# Editing a minibinder against a PaaI family thioesterase

The target is a PaaI family thioesterase: MSAPTSAAADWLGIEVSSAAGGEATLEMPTRPEMGNRAQVVHGGFIALLADSAMGRAMSTLLPEGERHFSFDLKMSFIATARIGERLRGVARVLHRGRRTGVAECRVEGEDGRLVATSTATFIVFLPSKDS

The starting minibinder: SAREDYEIIKAGLKNSKRHQRENGKSPNQKAVLAITIGKFQEAIDELEKVADDPELMQEIKDLREELKSLS

The two are predicted to dock like this:
Amino acid sequence: MSAPTSAAADWLGIEVSSAAGGEATLEMPTRPEMGNRAQVVHGGFIALLADSAMGRAMSTLLPEGERHFSFDLKMSFIATARIGERLRGVARVLHRGRRTGVAECRVEGEDGRLVATSTATFIVFLPSKDS
Amino acid sequence: SAREDYEIIKAGLKNSKRHQRENGKSPNQKAVLAITIGKFQEAIDELEKVADDPELMQEIKDLREELKSLS
């Protein structure tokens, strides 16, 4: 059995297409609940996809037991995404220090159109002394 | 050290505040802010678990208050 996904990722329908070597590609279908009446996807869902992709990319560089937490999430929304598109979050780690990480993500529409860009900083904690 | 972790998170919050001012208040950016606040809270919660210095605990408490000023 592969590692479990988070409950939030399950709700969003996020699937991991690839994850290795400080890179990850995640995909998210878009459903009517994710959009406004004009069927434009709310930016919050796009941001969650990006954060998930960057987090998965970070996980590929960390030993089991090291925990990471993103913060300082930044998004630039470039183009609208419409309900029905399957969005791709393409992330890579830009920097991996001892206690920090920095990653970026591109969010693409089905046609490869750039929907958004994102960056995030991560802090890395050693395993709990109780674990 | 927990002090190093605190400084990292504090610097991140300063940068996030600047980014939020520059990107305005669109519905999309308000959603990003809400997510960002949650992420900072998670990181601060983890920092609290590893901090054992009373002065650092007070600084973390102050940082949590600063975070609330964003919402």
């Amino acid at each position: 059995m592969s590692a479990p996904t988070s409950a939030a990722a399950d709700w969003l329908g996020i699937e991991v297409s690839s994850a290795a070597g400080g890179e990850a590609t995640l995909e998210m279908p878009t459903r009517p609940e994710m959009g406004n009446r004009a069927q434009v996807v709310h930016g919050g869902f796009i941001a969650l996809l990006a954060d998930s992709a960057m987090g998965r990319a970070m996980s590929t560089l960390l030993p089991e037991g090291e925990r990471h937490f993103s913060f300082d999430l930044k998004m630039s929304f470039i183009a609208t995404a419409r309900i029905g598109e399957r969005l791709r979050g393409v992330a890579r780690v830009l920097h991996r220090g001892r206690r920090t990480g920095v990653a970026e993500c591109r969010v693409e529409g089905e046609d490869g159109r750039l929907v958004a860009t994102s960056t995030a900083t991560f802090i890395v904690f050693l395993p709990s002394k109780d674990s | 050290s927990a002090r190093e972790d605190y400084e990292i998170i504090k610097a991140g919050l300063k940068n996030s505040k600047r980014h939020q001012r520059e990107n305005g208040k669109s519905p999309n950016q308000k959603a990003v802010l809400a997510i960002t606040i949650g992420k900072f809270q998670e990181a601060i919660d983890e920092l609290e678990k590893v901090a054992d210095d009373p002065e650092l605990m007070q600084e973390i408490k102050d940082l949590r208050e600063e975070l609330k000023s964003l919402s």

All structures and binding effects described here were predicted by computer, not measured in a laboratory.

## The target's F69, F71 and nearby residues

The first variant was F40V+E42I, on binder helix 2. F40 had packed against the target's F71 and D72, while E42 only grazed its F69. The pair was predicted to be harmful. I42 packed on F69, but V40 reached only F71, and binder H19 lost contact with target K74. Shrinking the aromatic side chain may have cost more than isoleucine added, though the edits were not tested separately.

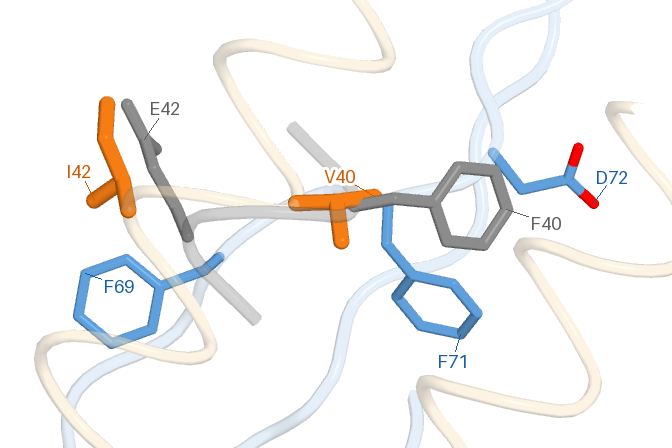
F40V+E42I near target F69, F71 and D72, with old side chains gray, new ones orange and target residues blue. Each close-up shows one of several predicted models, with close polar atoms joined by dashes; a bond that most other predictions lack is treated as absent in the text.

On helix 1, G12V replaced a glycine lying just within reach of the target's F71 and D72. The prediction was that this would be harmful. Valine packed on both, but binder I8 lost target F71 and binder I35 lost target G44. A branched side chain here probably crowded the helices out of their fit.

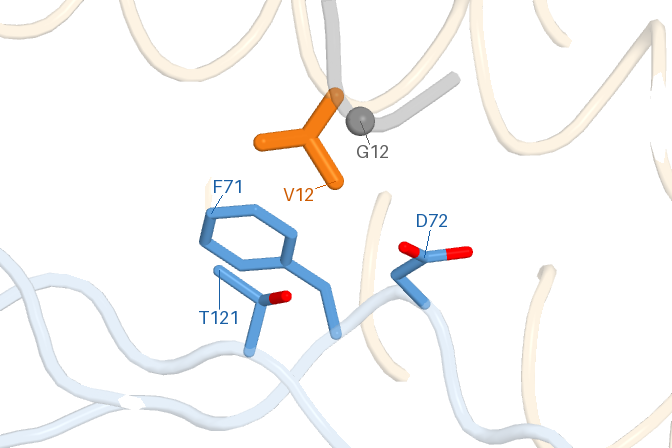
G12V beside target F71, D72 and T121.

Next came D5G+A43I. Binder D5 had formed a salt bridge with target R99 and packed on I123 and F125, while binder A43 barely met target F69, I123 and F125. Predicted to be helpful, this variant became the current lead. G5 gave up the salt bridge, but I43 packed against target F69, F71, I123 and F125. Binder I9 and E42 gained packing on F71 and F69 respectively, although binder I35 lost target G44 and L73. Filling a hydrophobic patch and removing a charge beside it could both have contributed.

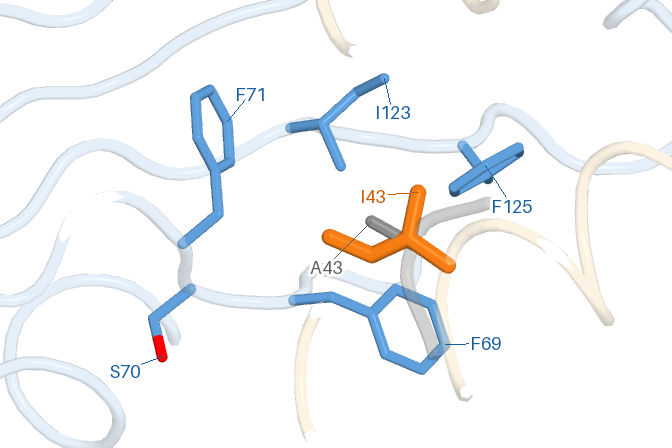
A43I among target F69, S70, F71, I123 and F125.

Y6L changed a helix 1 tyrosine that had no lasting contact with the target. It was predicted to be harmful. Leucine made no steady contact either, and binder S16 gained a hydrogen bond to target D72, so the contacts do not explain the result.

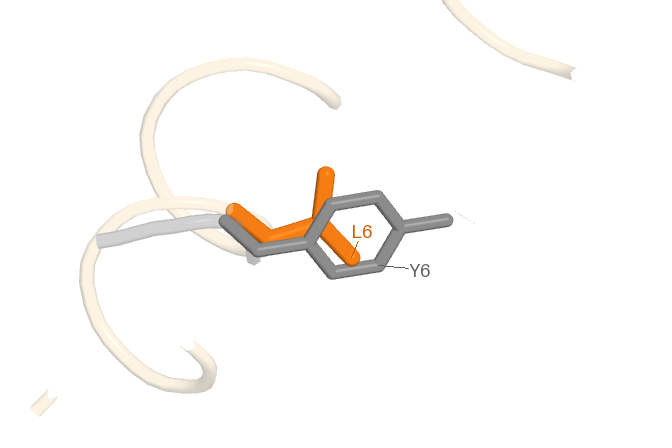
Y6L, with no target residue close enough to draw.

## Around the target's L73, K74 and F77

Binder H19, on helix 1, rested against target K74, and H19W enlarged its ring. This was predicted to be harmless but no gain, and the current lead stayed. Tryptophan packed on the same lysine, apparently doing much the same job. New contacts from binder S16 to target D72 and binder Q29 to target F77 brought no clear benefit.

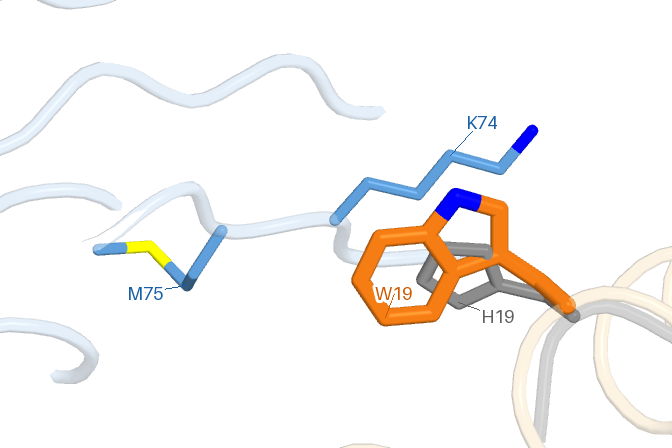
H19W next to target K74 and M75.

H19W+Q20Y combined that edit with one at the neighboring glutamine, which had no steady partner on the target. Together they were predicted to be helpful, and both entered the current lead. Y20 hydrogen-bonded to the backbone of target L73, W19 packed on K74, the S16 and Q29 contacts reappeared, and binder I35 regained target G44. Since H19W alone had changed little, tyrosine probably made the difference, its hydroxyl reaching a backbone group that glutamine had not.

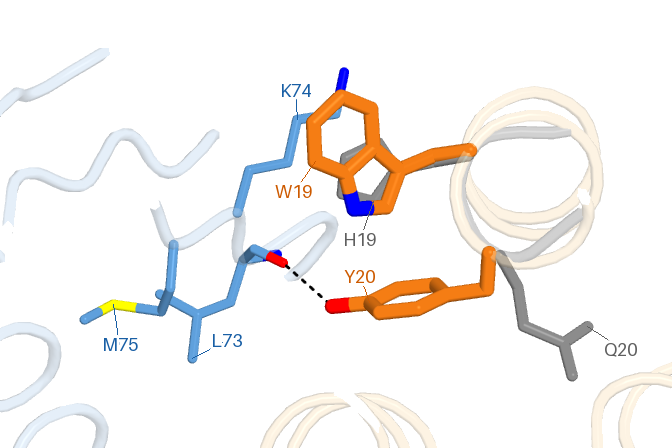
H19W+Q20Y alongside target L73, K74 and M75.

N28D put a charge on a helix 2 residue that hydrogen-bonded to the backbone of target G43 and packed on G43 and F77. The swap was predicted to be neutral and was not kept. Aspartate preserved all these contacts, likely because it closely resembles asparagine in shape and also accepts hydrogen bonds.

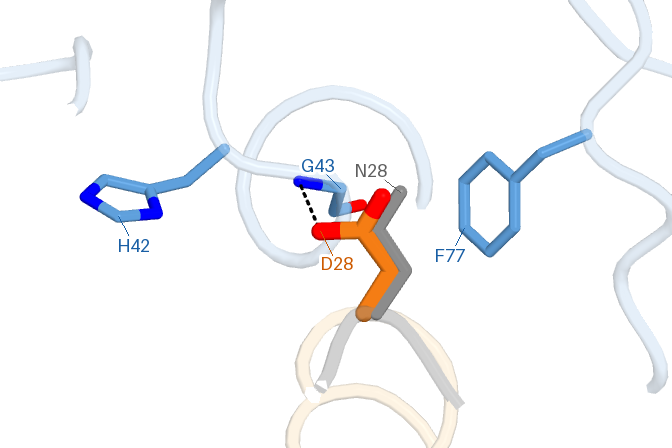
N28D near target H42, G43 and F77.

## The binder's N-terminus and the length of helix 2

S1T altered the binder's first residue, whose backbone hydrogen-bonded to target R99. The edit was predicted to be harmful. Threonine kept that bond, leaving no evident cause among the contacts.

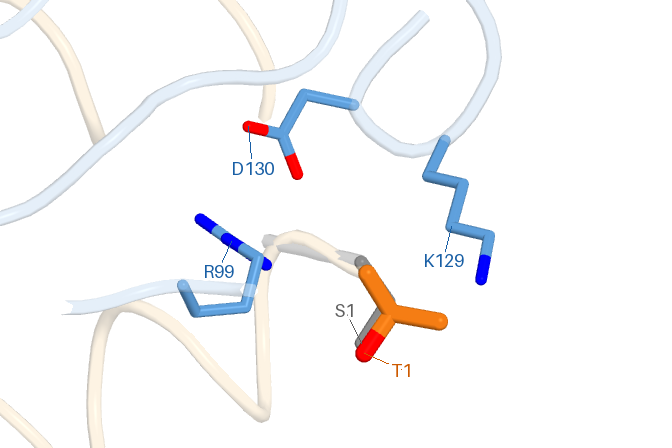
S1T with target R99, K129 and D130.

I35Y+L47F placed aromatic rings at separate sites on helix 2, where I35 had packed on the target's G44 and L48, and L47 on its F125. This combination was predicted to be harmful. Y35 left G44, packed on target L48, D51 and L73, and hydrogen-bonded to D51, while F47 added target I123. However, binder K39 lost a hydrogen bond to target S70. Either ring may have been too bulky, so added contacts need not mean a better fit.

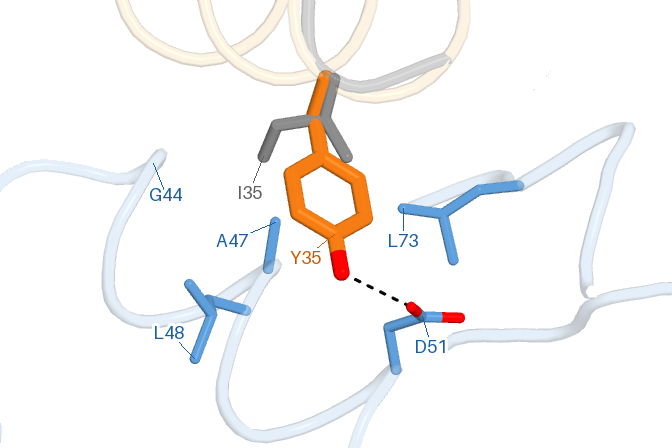
I35Y among target G44, A47, L48, D51 and L73.

L47M changed only the leucine lying against target F125. It was predicted to be harmless, without improving on the current lead. Methionine, similarly sized and nonpolar, kept the packing. The bond from binder K39 to target S70 vanished here too, suggesting that its loss alone did not account for the previous result.

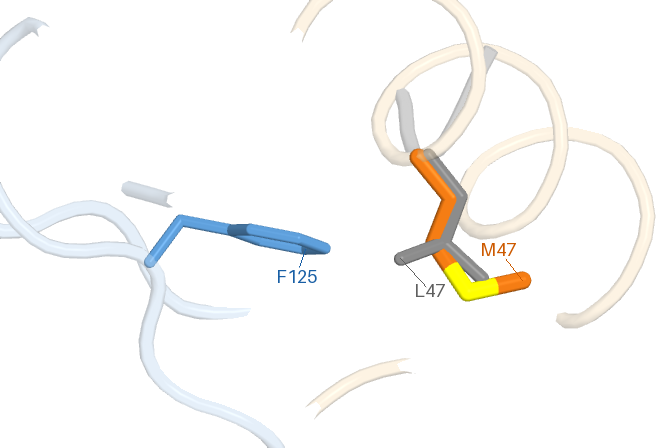
L47M beside target F125.

In S16T+E42A, the original serine had hydrogen-bonded to target D72 and the glutamate had packed on target F69. The predicted effect was neutral, so neither edit was adopted. Threonine's hydroxyl maintained the D72 bond, A42 scarcely reached F69, and binder K39 again let go of target S70. The packing at position 42 seemed dispensable.

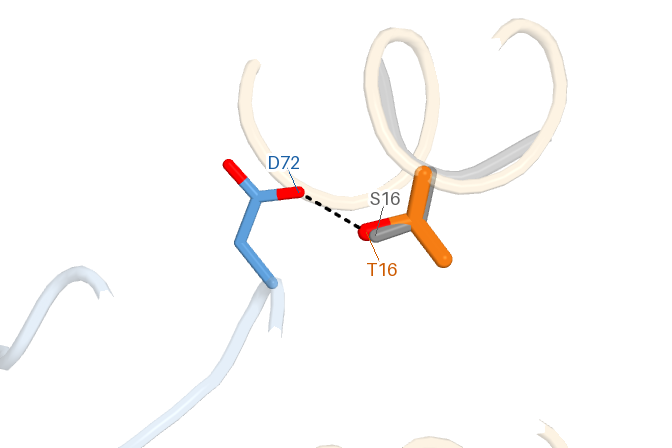
S16T next to target D72.

S1N+N15S edited the residue whose backbone bonded to target R99, along with a helix 1 asparagine that just brushed target D72. This variant was predicted to be harmless and left the current lead in place. N1 retained the backbone bond, and S15 hydrogen-bonded to target D72 and K74. Such bonds may merely replace bonds to water, although the edits could also have offset each other.

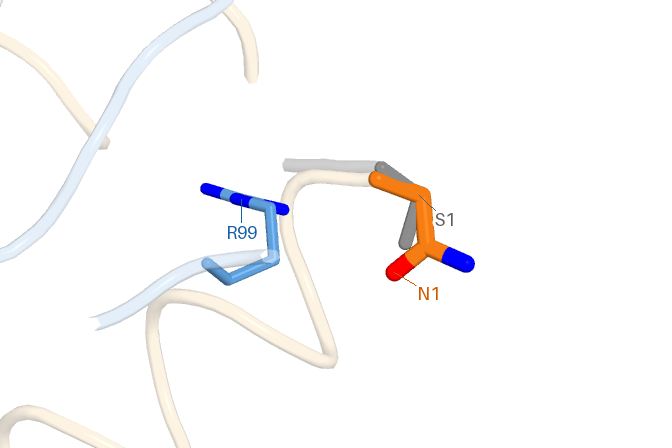
S1N near target R99.

V32F enlarged a helix 2 valine nestled against the target's L73, M75 and F77. The change was predicted to be severely harmful. Phenylalanine touched target A47, L73, K74 and M75 but lost F77, and the bond from binder K39 to target S70 disappeared. The ring was probably too large for the space that valine filled.

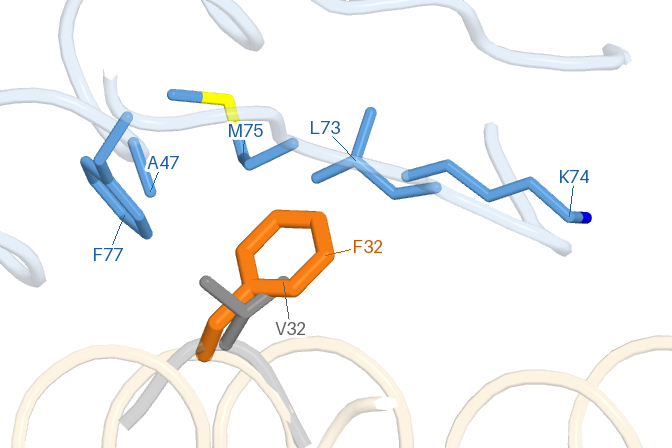
V32F among target A47, L73, K74, M75 and F77.

## The target's R99, F69 and F71

A2D introduced an acid into the binder's N-terminal loop, where alanine had made no regular contact with the target. It was predicted to be helpful and joined the current lead. D2 formed a salt bridge with target R99, while binder S1 lost its backbone bond to that arginine. The charge pairing was plausibly worth more than the bond it replaced.

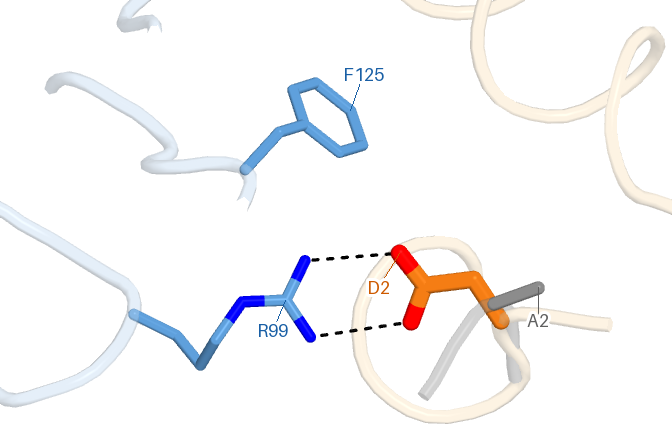
A2D with target R99 and F125.

E42Y revisited the binder glutamate that packed on target F69. The prediction was neutral, and the current lead was unchanged. Tyrosine also packed on F69 and binder K39 gained target F71, but binder E46 lost F69. The ring may simply have traded one contact for another.

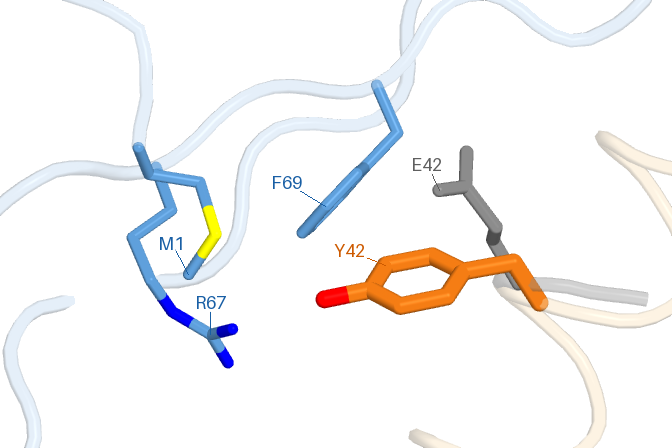
E42Y near target M1, R67 and F69.

I8L+E42R reversed the charge of that same glutamate and reshaped a helix 1 isoleucine packed on the target's F71, T100 and I123. The pair was predicted to be harmless, with no advantage, and was not carried forward. L8 kept T100 and I123 but lost F71, while R42 still packed on F69. Long side chains can pack through their carbon stems, which may explain why either charge was tolerated.

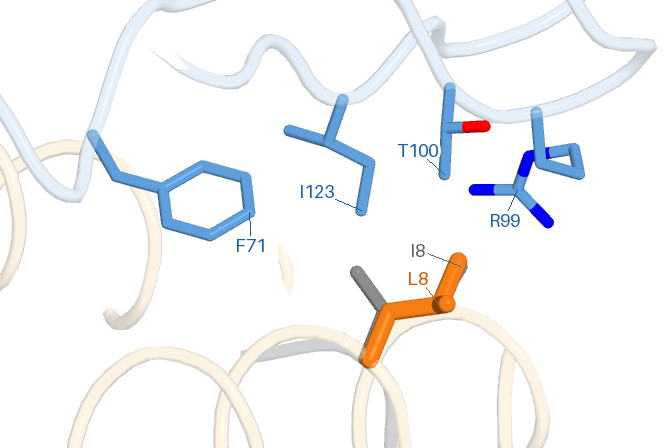
I8L beside target F71, R99, T100 and I123.

## The resulting interface

The best design carried A2D+D5G+H19W+Q20Y+A43I. It was predicted to bind far better than the starting minibinder, and its interface was modelled with confidence.

Its sequence: SDREGYEIIKAGLKNSKRWYRENGKSPNQKAVLAITIGKFQEIIDELEKVADDPELMQEIKDLREELKSLS

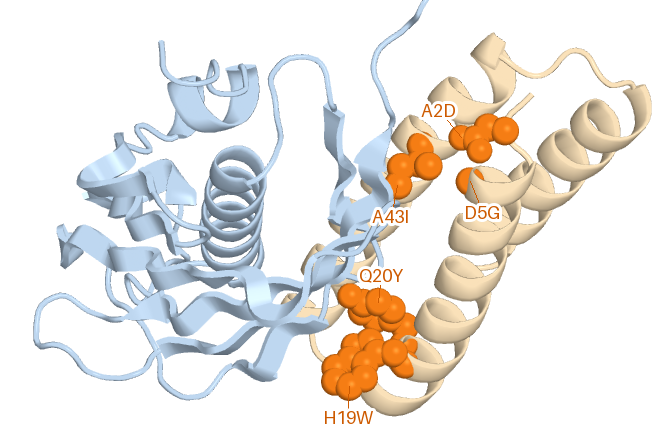
The final complex, with the target pale blue, the binder pale orange and side chains that differ from the start as orange spheres.

The predictions favor hydrophobic side chains over the target's F69, F71, I123 and F125, supplied by binder I8, I9, F40, I43 and L47. Isoleucine at 43 was favored together with glycine at 5. Against the target's L73, M75 and F77, they favor a compact nonpolar residue such as valine at binder position 32.

Among polar contacts, they favor an acid at binder position 2 for target R99 and, alongside W19, a tyrosine at 20 for the backbone of target L73. Binder S16, N28 and Q29 supplied further hydrogen bonds, to target D72 and the backbones of G43 and M75. Binder E4, K39 and E46 formed salt bridges with target R98/R99, D51 and R67 respectively, but these positions were never edited. Position 42 appeared tolerant of varied size and charge.

Above all, the predictions argue against a bulky ring at binder position 32. They also disfavor valine at 12, the pairs F40V+E42I and I35Y+L47F, and, for reasons the contacts do not reveal, S1T and Y6L.